Biochemist: What surface does this nanobody cover on its target, a galectin from Cyprinoidei fish?

Structural biologist: It lies across several strands and their adjoining loops, where charged side chains mix with aliphatic and aromatic ones. The structures and binding outcomes here are all computed, and none is measured.

Biochemist: The galectin sequence is: IHLFPLQPHYTMPYKSIIYGGVQPGKVIIIQGVISPQAKRICFKLRYITGIALEYSLRFDENVVVCNTYDDGTWGKEEQCGCMPFKRGQPLQVTIFCTHQNFEFFSSGEKVNTYSHRYSNLENIDVLDIHGDVQLSFVQP

The starting nanobody is: EVQLVESGGGLVQPGRSLTLSCAASGFTSSLDAVGWYRQAPGKQRELVAAINSGRTFYADSVKGRFTISRDNAKNSIYLQMNSLRPEDTALYYCAALDLDTGKAYWGQGTQVTVSS

A model of the two together, with the target as the first chain:
Amino acid sequence: IHLFPLQPHYTMPYKSIIYGGVQPGKVIIIQGVISPQAKRICFKLRYITGIALEYSLRFDENVVVCNTYDDGTWGKEEQCGCMPFKRGQPLQVTIFCTHQNFEFFSSGEKVNTYSHRYSNLENIDVLDIHGDVQLSFVQP
Amino acid sequence: EVQLVESGGGLVQPGRSLTLSCAASGFTSSLDAVGWYRQAPGKQRELVAAINSGRTFYADSVKGRFTISRDNAKNSIYLQMNSLRPEDTALYYCAALDLDTGKAYWGQGTQVTVSS
Repeated sequence: IHLFPLQPHYTMPYKSIIYGGVQPGKVIIIQGVISPQAKRICFKLRYITGIALEYSLRFDENVVVCNTYDDGTWGKEEQCGCMPFKRGQPLQVTIFCTHQNFEFFSSGEKVNTYSHRYSNLENIDVLDIHGDVQLSFVQP
Repeated sequence: EVQLVESGGGLVQPGRSLTLSCAASGFTSSLDAVGWYRQAPGKQRELVAAINSGRTFYADSVKGRFTISRDNAKNSIYLQMNSLRPEDTALYYCAALDLDTGKAYWGQGTQVTVSS
């Protein structure tokens, strides 16, 4: 009988390459457990000089905020909807890319959308996760 | 204190070459992206070339003519500009972008003017 020890493979902050970049139809899946005293969790889709999408869960403000960092400057913050995530509970985030939007799903339901501001989707090649979460599964 | 200082701009004839240099101080290995931007009169600032962790980017208008390089020992970033055209006329800025914090550091710019 062969036993494999369970080991955490996800050190925070966590970065992973998105091979081939992003395109319409791309699905990114992130699972983990939110810390009981979480303040912020942030998911970034990055290109070489910027952040095409920053999806920020702000537990200290009870909001979900999206933005883009381009040319050294943050754009206007968008509140992407209500906060569907709770401290100390499991997290499942699916990020789905369409021609017009990023769409965010939790437990099979669309909870947020964000219209593309950075249009060269294929150049978006890094998934970067920061904050108060213990990750268990990441599909970039 | 973080500082970026550009040099190497000037007036040149079409078809000639220039090398821009950017001396960085107050930085160490924490920089994610370094690059060159330009802004022509009446136009928005645009990314010309960038380096991040061994990957490079070039705007389509400069591919094959411009080369970005980085010398970590000298804390310097270079832009070799060959086969210059009048449409390359702009104020060129060196930038260092920290993608973890979202902080950006900019030089004051160096003017490149390409005219006959």

Numbering runs sequentially along each chain, with no antibody scheme, and each mutant is compared with the parent, the best design so far. What does L97F do in the nanobody's CDR3?

Structural biologist: Leu97 rests against target Thr49. The mutant is predicted to bind better and becomes the parent. Phe97 keeps that contact and reaches target Tyr69, Asp71 and Gly72, while binder Ala50 meets target Ile48. The ring probably fills the space more fully.

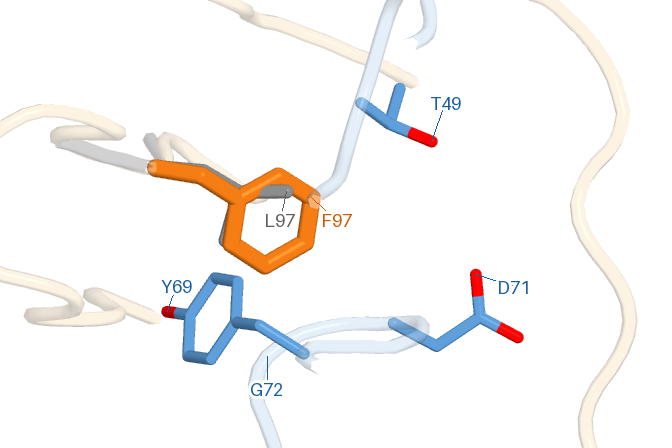
L97F beside target Thr49, Tyr69, Asp71 and Gly72, with the old side chain gray, the new one orange and target residues blue. In every panel, a dashed line is a polar contact in that particular model; only those that persist from model to model count as bonds in the text.

Biochemist: What about R55H in CDR2?

Structural biologist: Arg55 forms a salt bridge with target Asp125. The predicted effect is negative, so arginine stays. Histidine only grazes target Ile48, and is probably too short and too weakly charged to replace the bridge.

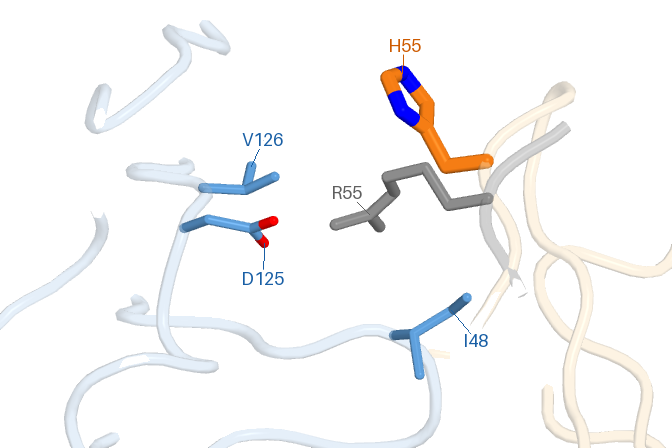
R55H with target Ile48, Asp125 and Val126.

Biochemist: And G102W in CDR3?

Structural biologist: The backbone of Gly102 hydrogen-bonds to target Tyr69. This mutant comes out far behind in the prediction and is dropped. It has no reliable placement on the galectin, so I can only infer that tryptophan is too bulky here.

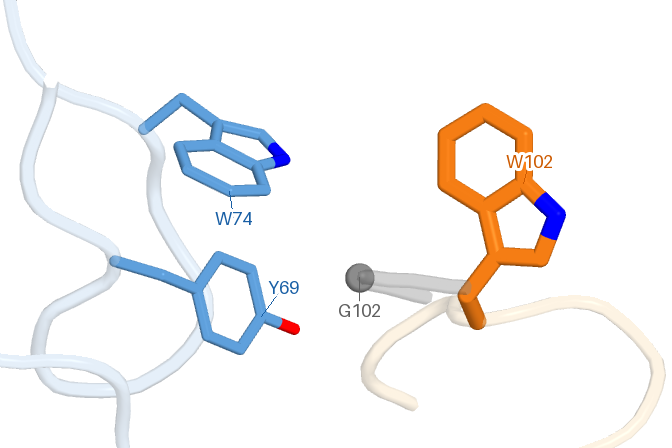
G102W laid onto the parent's pose, near target Tyr69 and Trp74.

Biochemist: How does D100Q fare in the same loop?

Structural biologist: Asp100 pairs with target Lys15 and bonds through its backbone to Lys44, though it sits near the like charge of target Asp128. The swap is computed to be strongly unfavorable. Gln100 lies against target His130 and binder Leu47 meets target Thr49, but both polar links are gone. They seem to outweigh any repulsion, and aspartate stays.

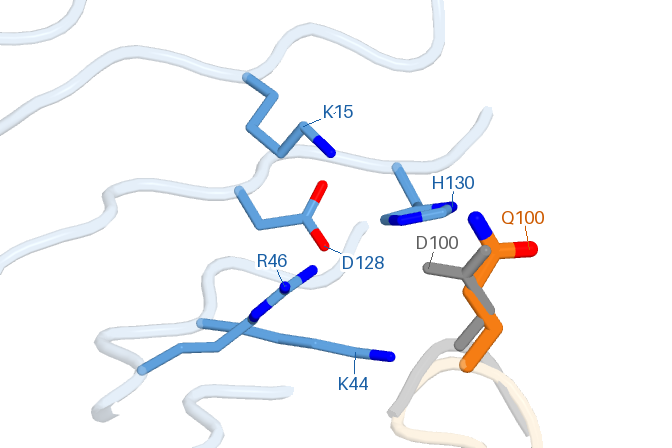
D100Q among target Lys15, Lys44, Arg46, Asp128 and His130.

Biochemist: What happens with D98N and A104S together, both in CDR3?

Structural biologist: Asp98 has no lasting target contact, while Ala104 touches target Gly72 and makes a backbone hydrogen bond to Tyr69. Predicted binding is about the same, so neither swap is kept. Asn98 remains out of contact. Ser104 adds a hydrogen bond to the backbone of target Gly72, and binder Gly102 gains one to target Trp74. Such bonds may only repay the cost of displacing water.

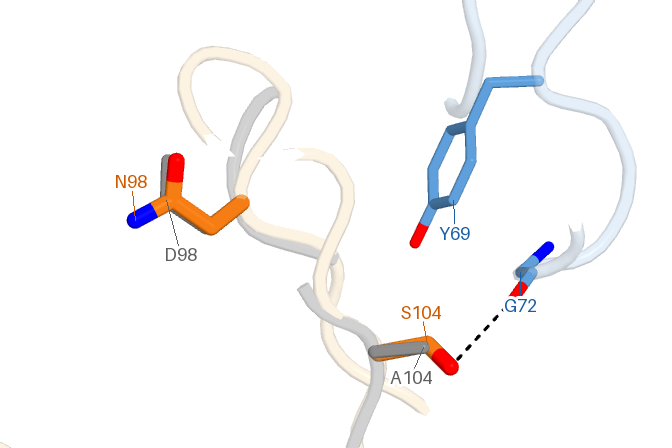
A104S and D98N with target Tyr69 and Gly72.

Biochemist: And L31I in CDR1 with G54R in CDR2?

Structural biologist: Neither Leu31 nor Gly54 steadily touches the galectin. The pair comes out ahead in the prediction and is carried forward. Ile31 still makes no steady contact, but Arg54 lies against target Ile17 and forms a salt bridge with Asp125. Binder Arg55 gains contact with target Ile48 and a bond to the Asn123 backbone, and binder Leu47 meets target Thr49. In exchange, binder Asn52 loses its bond to the target's Ile48 backbone, and Phe97 leaves target Gly72. The new charge pair is a plausible cause, though the swaps are not separated.

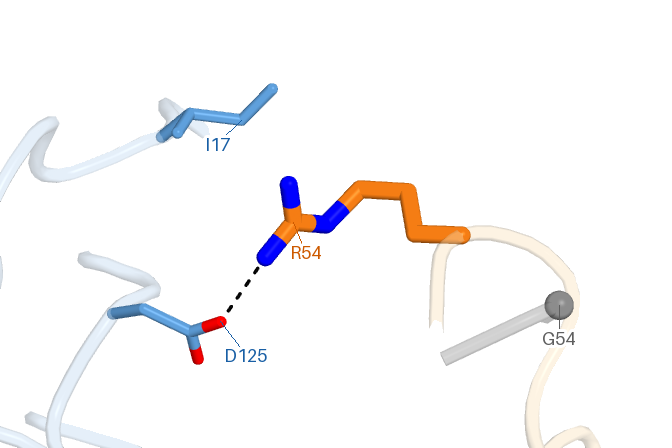
G54R with target Ile17 and Asp125.

Biochemist: What do A50V and R54Y do in CDR2?

Structural biologist: Ala50 touches target Ile48, and Arg54 has those contacts with target Ile17 and Asp125. The mutant is predicted to bind much worse, so the parent stands. Val50 touches target Ile48 and Thr49, while binder Leu47 loses Thr49. Tyr54 lies against target Asp125 and Val126 and hydrogen-bonds to the aspartate. Losing the salt bridge may hurt, as may crowding by valine.

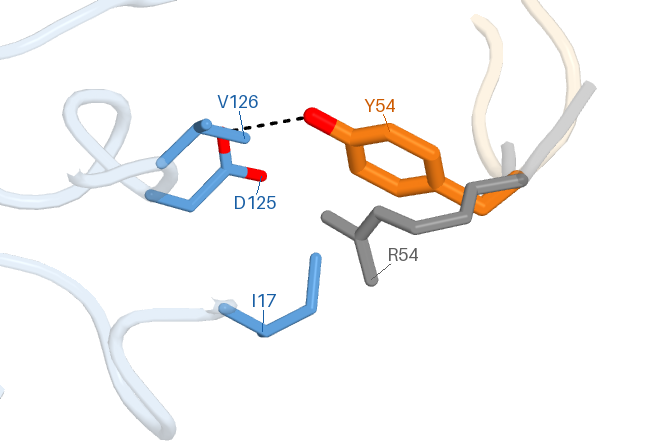
R54Y with target Ile17, Asp125 and Val126.

Biochemist: How about N52W in CDR2 with F97N in CDR3?

Structural biologist: Asn52 sits against target Ile48, and Phe97 against target Thr49. The predicted effect is strongly negative, and both swaps are discarded. No dependable bound arrangement emerges. Added bulk at 52 or the missing ring at 97 could be responsible.

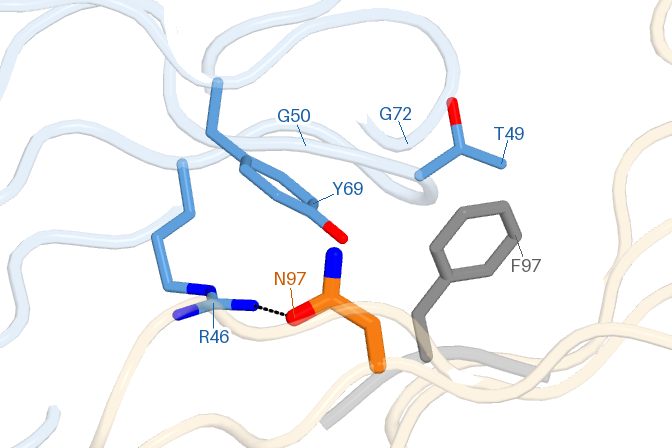
F97N with target Arg46, Thr49, Gly50, Tyr69 and Gly72.

Biochemist: What does A33L do in CDR1?

Structural biologist: Ala33 just brushes target Ile48. Leucine comes out far behind in the prediction, so alanine remains. The complex is too uncertain to read contacts from, but there may be room for only a small side chain.

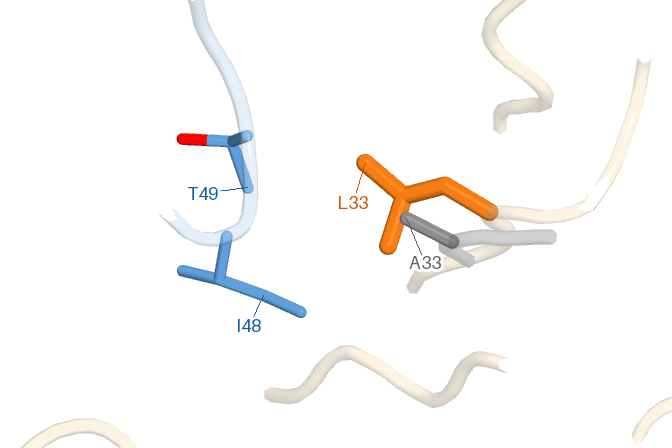
A33L near target Ile48 and Thr49.

Biochemist: And T56I in CDR2 combined with F97D?

Structural biologist: Thr56 makes glancing contact with target Ile48, and Phe97 rests on target Thr49. The combination is computed to be highly unfavorable and is not kept. Ile56 has no steady partner, and Asp97 trades Thr49 for contact and a hydrogen bond with target Tyr69. In the binder's framework, Tyr37 loses its hydrogen bond to target Asp71, while Arg45 gains one to that residue's backbone. Both mutants with a small polar residue at 97 fare badly, suggesting a hydrophobic preference, although each carries a second swap.

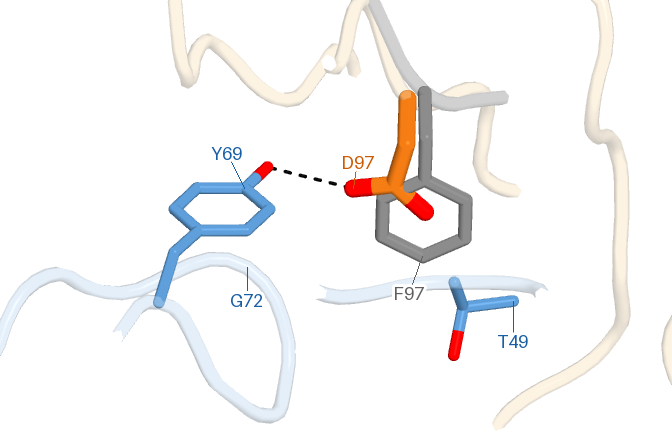
F97D with target Thr49, Tyr69 and Gly72.

Biochemist: What about T101I and G102A in CDR3?

Structural biologist: Thr101 skims target Lys44 and Trp74, and the Gly102 backbone bonds to Trp74 in this parent. The mutant is predicted to bind better and becomes the new parent. Ile101 has no stable contact. Ala102 nestles against target Tyr69 and Trp74, with a backbone bond to Tyr69, and binder Ala33 settles onto target Ile48. A methyl group plausibly suits those two rings, but Ile101 may contribute indirectly.

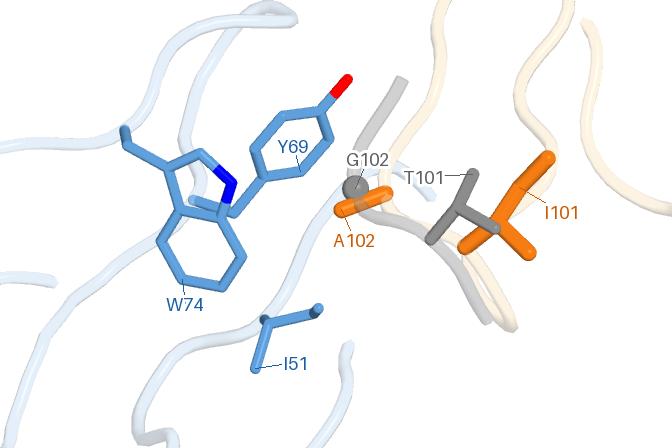
G102A and T101I with target Ile51, Tyr69 and Trp74.

Biochemist: How does N52H fare?

Structural biologist: Asn52 touches target Ile48. Histidine comes out behind in the prediction, so asparagine stays. His52 keeps the contact, but binder Arg54 loses both target Ile17 and its salt bridge to Asp125. The ring seems to disturb its neighbor in the loop.

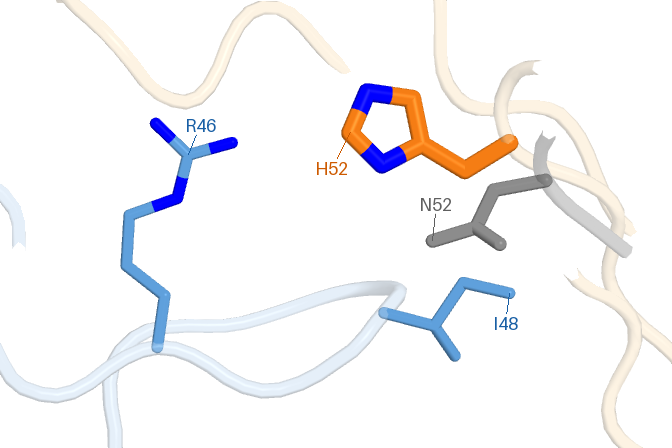
N52H with target Arg46 and Ile48.

Biochemist: And V34M in CDR1 with F57Y in CDR2?

Structural biologist: Val34 has no regular target contact, and Phe57 leans on target Ile48. The prediction is essentially unchanged, and so the parent stays. Met34 also lacks a partner, Tyr57 keeps Ile48, and binder Asp32 gains a salt bridge to target Arg46 without evident benefit. Either ring appears to serve at 57.

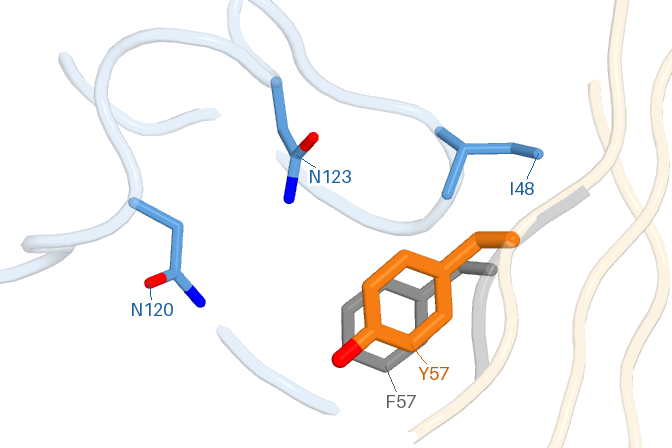
F57Y with target Ile48, Asn120 and Asn123.

Biochemist: What does A102L do?

Structural biologist: Ala102 touches target Tyr69 and Trp74, with its backbone bonded to Tyr69. The predicted effect is negative, and alanine is retained. Leu102 keeps those contacts and adds target Ile51. However, binder Leu99 and Asp100 lose their backbone bonds to target Lys44, and binder Arg55 loses its bond to target Asn123. The larger side chain probably pushes CDR3 out of position.

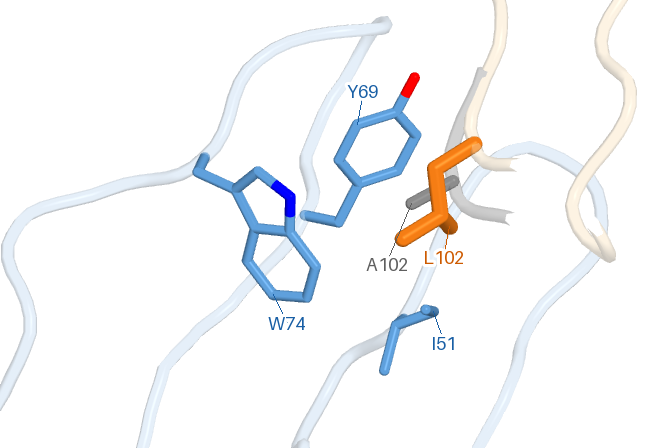
A102L with target Ile51, Tyr69 and Trp74.

Biochemist: What about R54K with A102M?

Structural biologist: Arg54 engages target Ile17 and Asp125, and Ala102 target Tyr69 and Trp74. This mutant is predicted to bind far worse and is set aside. Lys54 merely grazes Ile17 and makes no salt bridge, so positive charge alone seems insufficient. Met102 adds target Ile51 as leucine does, and the same backbone bonds to target Lys44 disappear. Binder Phe57 gains target Asn123, while Ala33 loses target Ile48. Both swaps may carry a cost.

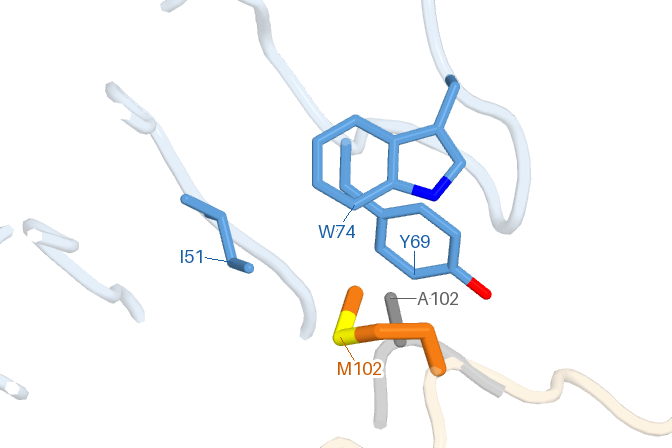
A102M with target Ile51, Tyr69 and Trp74.

Biochemist: And I51W in CDR2 with L99K in CDR3?

Structural biologist: The binder's Ile51 hardly reaches target Ile48. Leu99 sits among target Arg46, Thr49, Gly50 and Tyr69, with a backbone bond to Lys44. The pair is computed to be very unfavorable and is dropped. Without a trustworthy pose the cause is uncertain: lysine would put positive charge beside target Arg46, and tryptophan could distort CDR2.

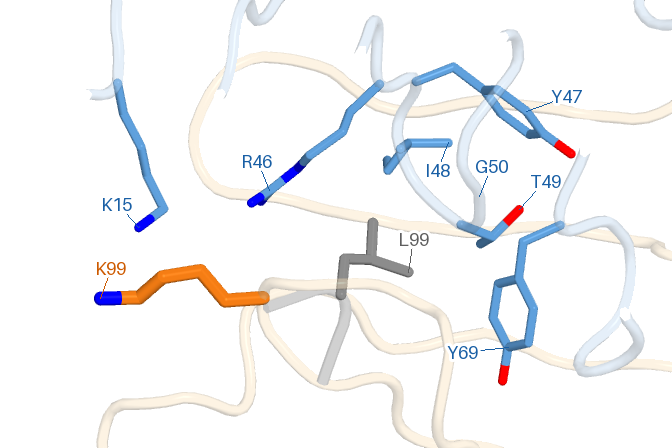
L99K laid onto the parent's pose, near target Arg46, Thr49, Gly50 and Tyr69.

Biochemist: Which design is best overall?

Structural biologist: The one carrying L31I, G54R, L97F, T101I and G102A. It is predicted to bind far better than the start, and its interface is modelled with confidence. Its sequence is: EVQLVESGGGLVQPGRSLTLSCAASGFTSSIDAVGWYRQAPGKQRELVAAINSRRTFYADSVKGRFTISRDNAKNSIYLQMNSLRPEDTALYYCAAFDLDIAKAYWGQGTQVTVSS

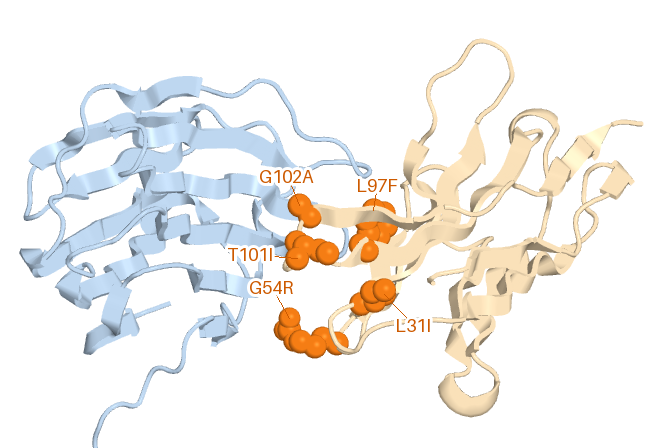
The whole final complex, with the target pale blue, the binder pale orange and side chains that differ from the start as orange spheres.

Biochemist: So what does this galectin want from a binder?

Structural biologist: The predictions favor close packing around target Ile48 and Thr49, supplied by small Ala33 and Ala50, compact Asn52, Leu47 and aromatic rings at binder positions 57 and 97. They favor arginines at 54 and 55 facing target Asp125. In CDR3 they favor hydrophobic Leu99 and an Asp100 that pairs with target Lys15 and Arg46, both with their backbones bonded to target Lys44, plus alanine at 102 against target Tyr69 and Trp74.

They argue against more bulk at binder positions 33, 52 and 102 and against giving up the salt bridges. Less certainly, because those swaps come in pairs, they disfavor small polar residues at 97 and positive charge at 99. An added contact is a poor trade here when it displaces the backbone bonds of CDR3.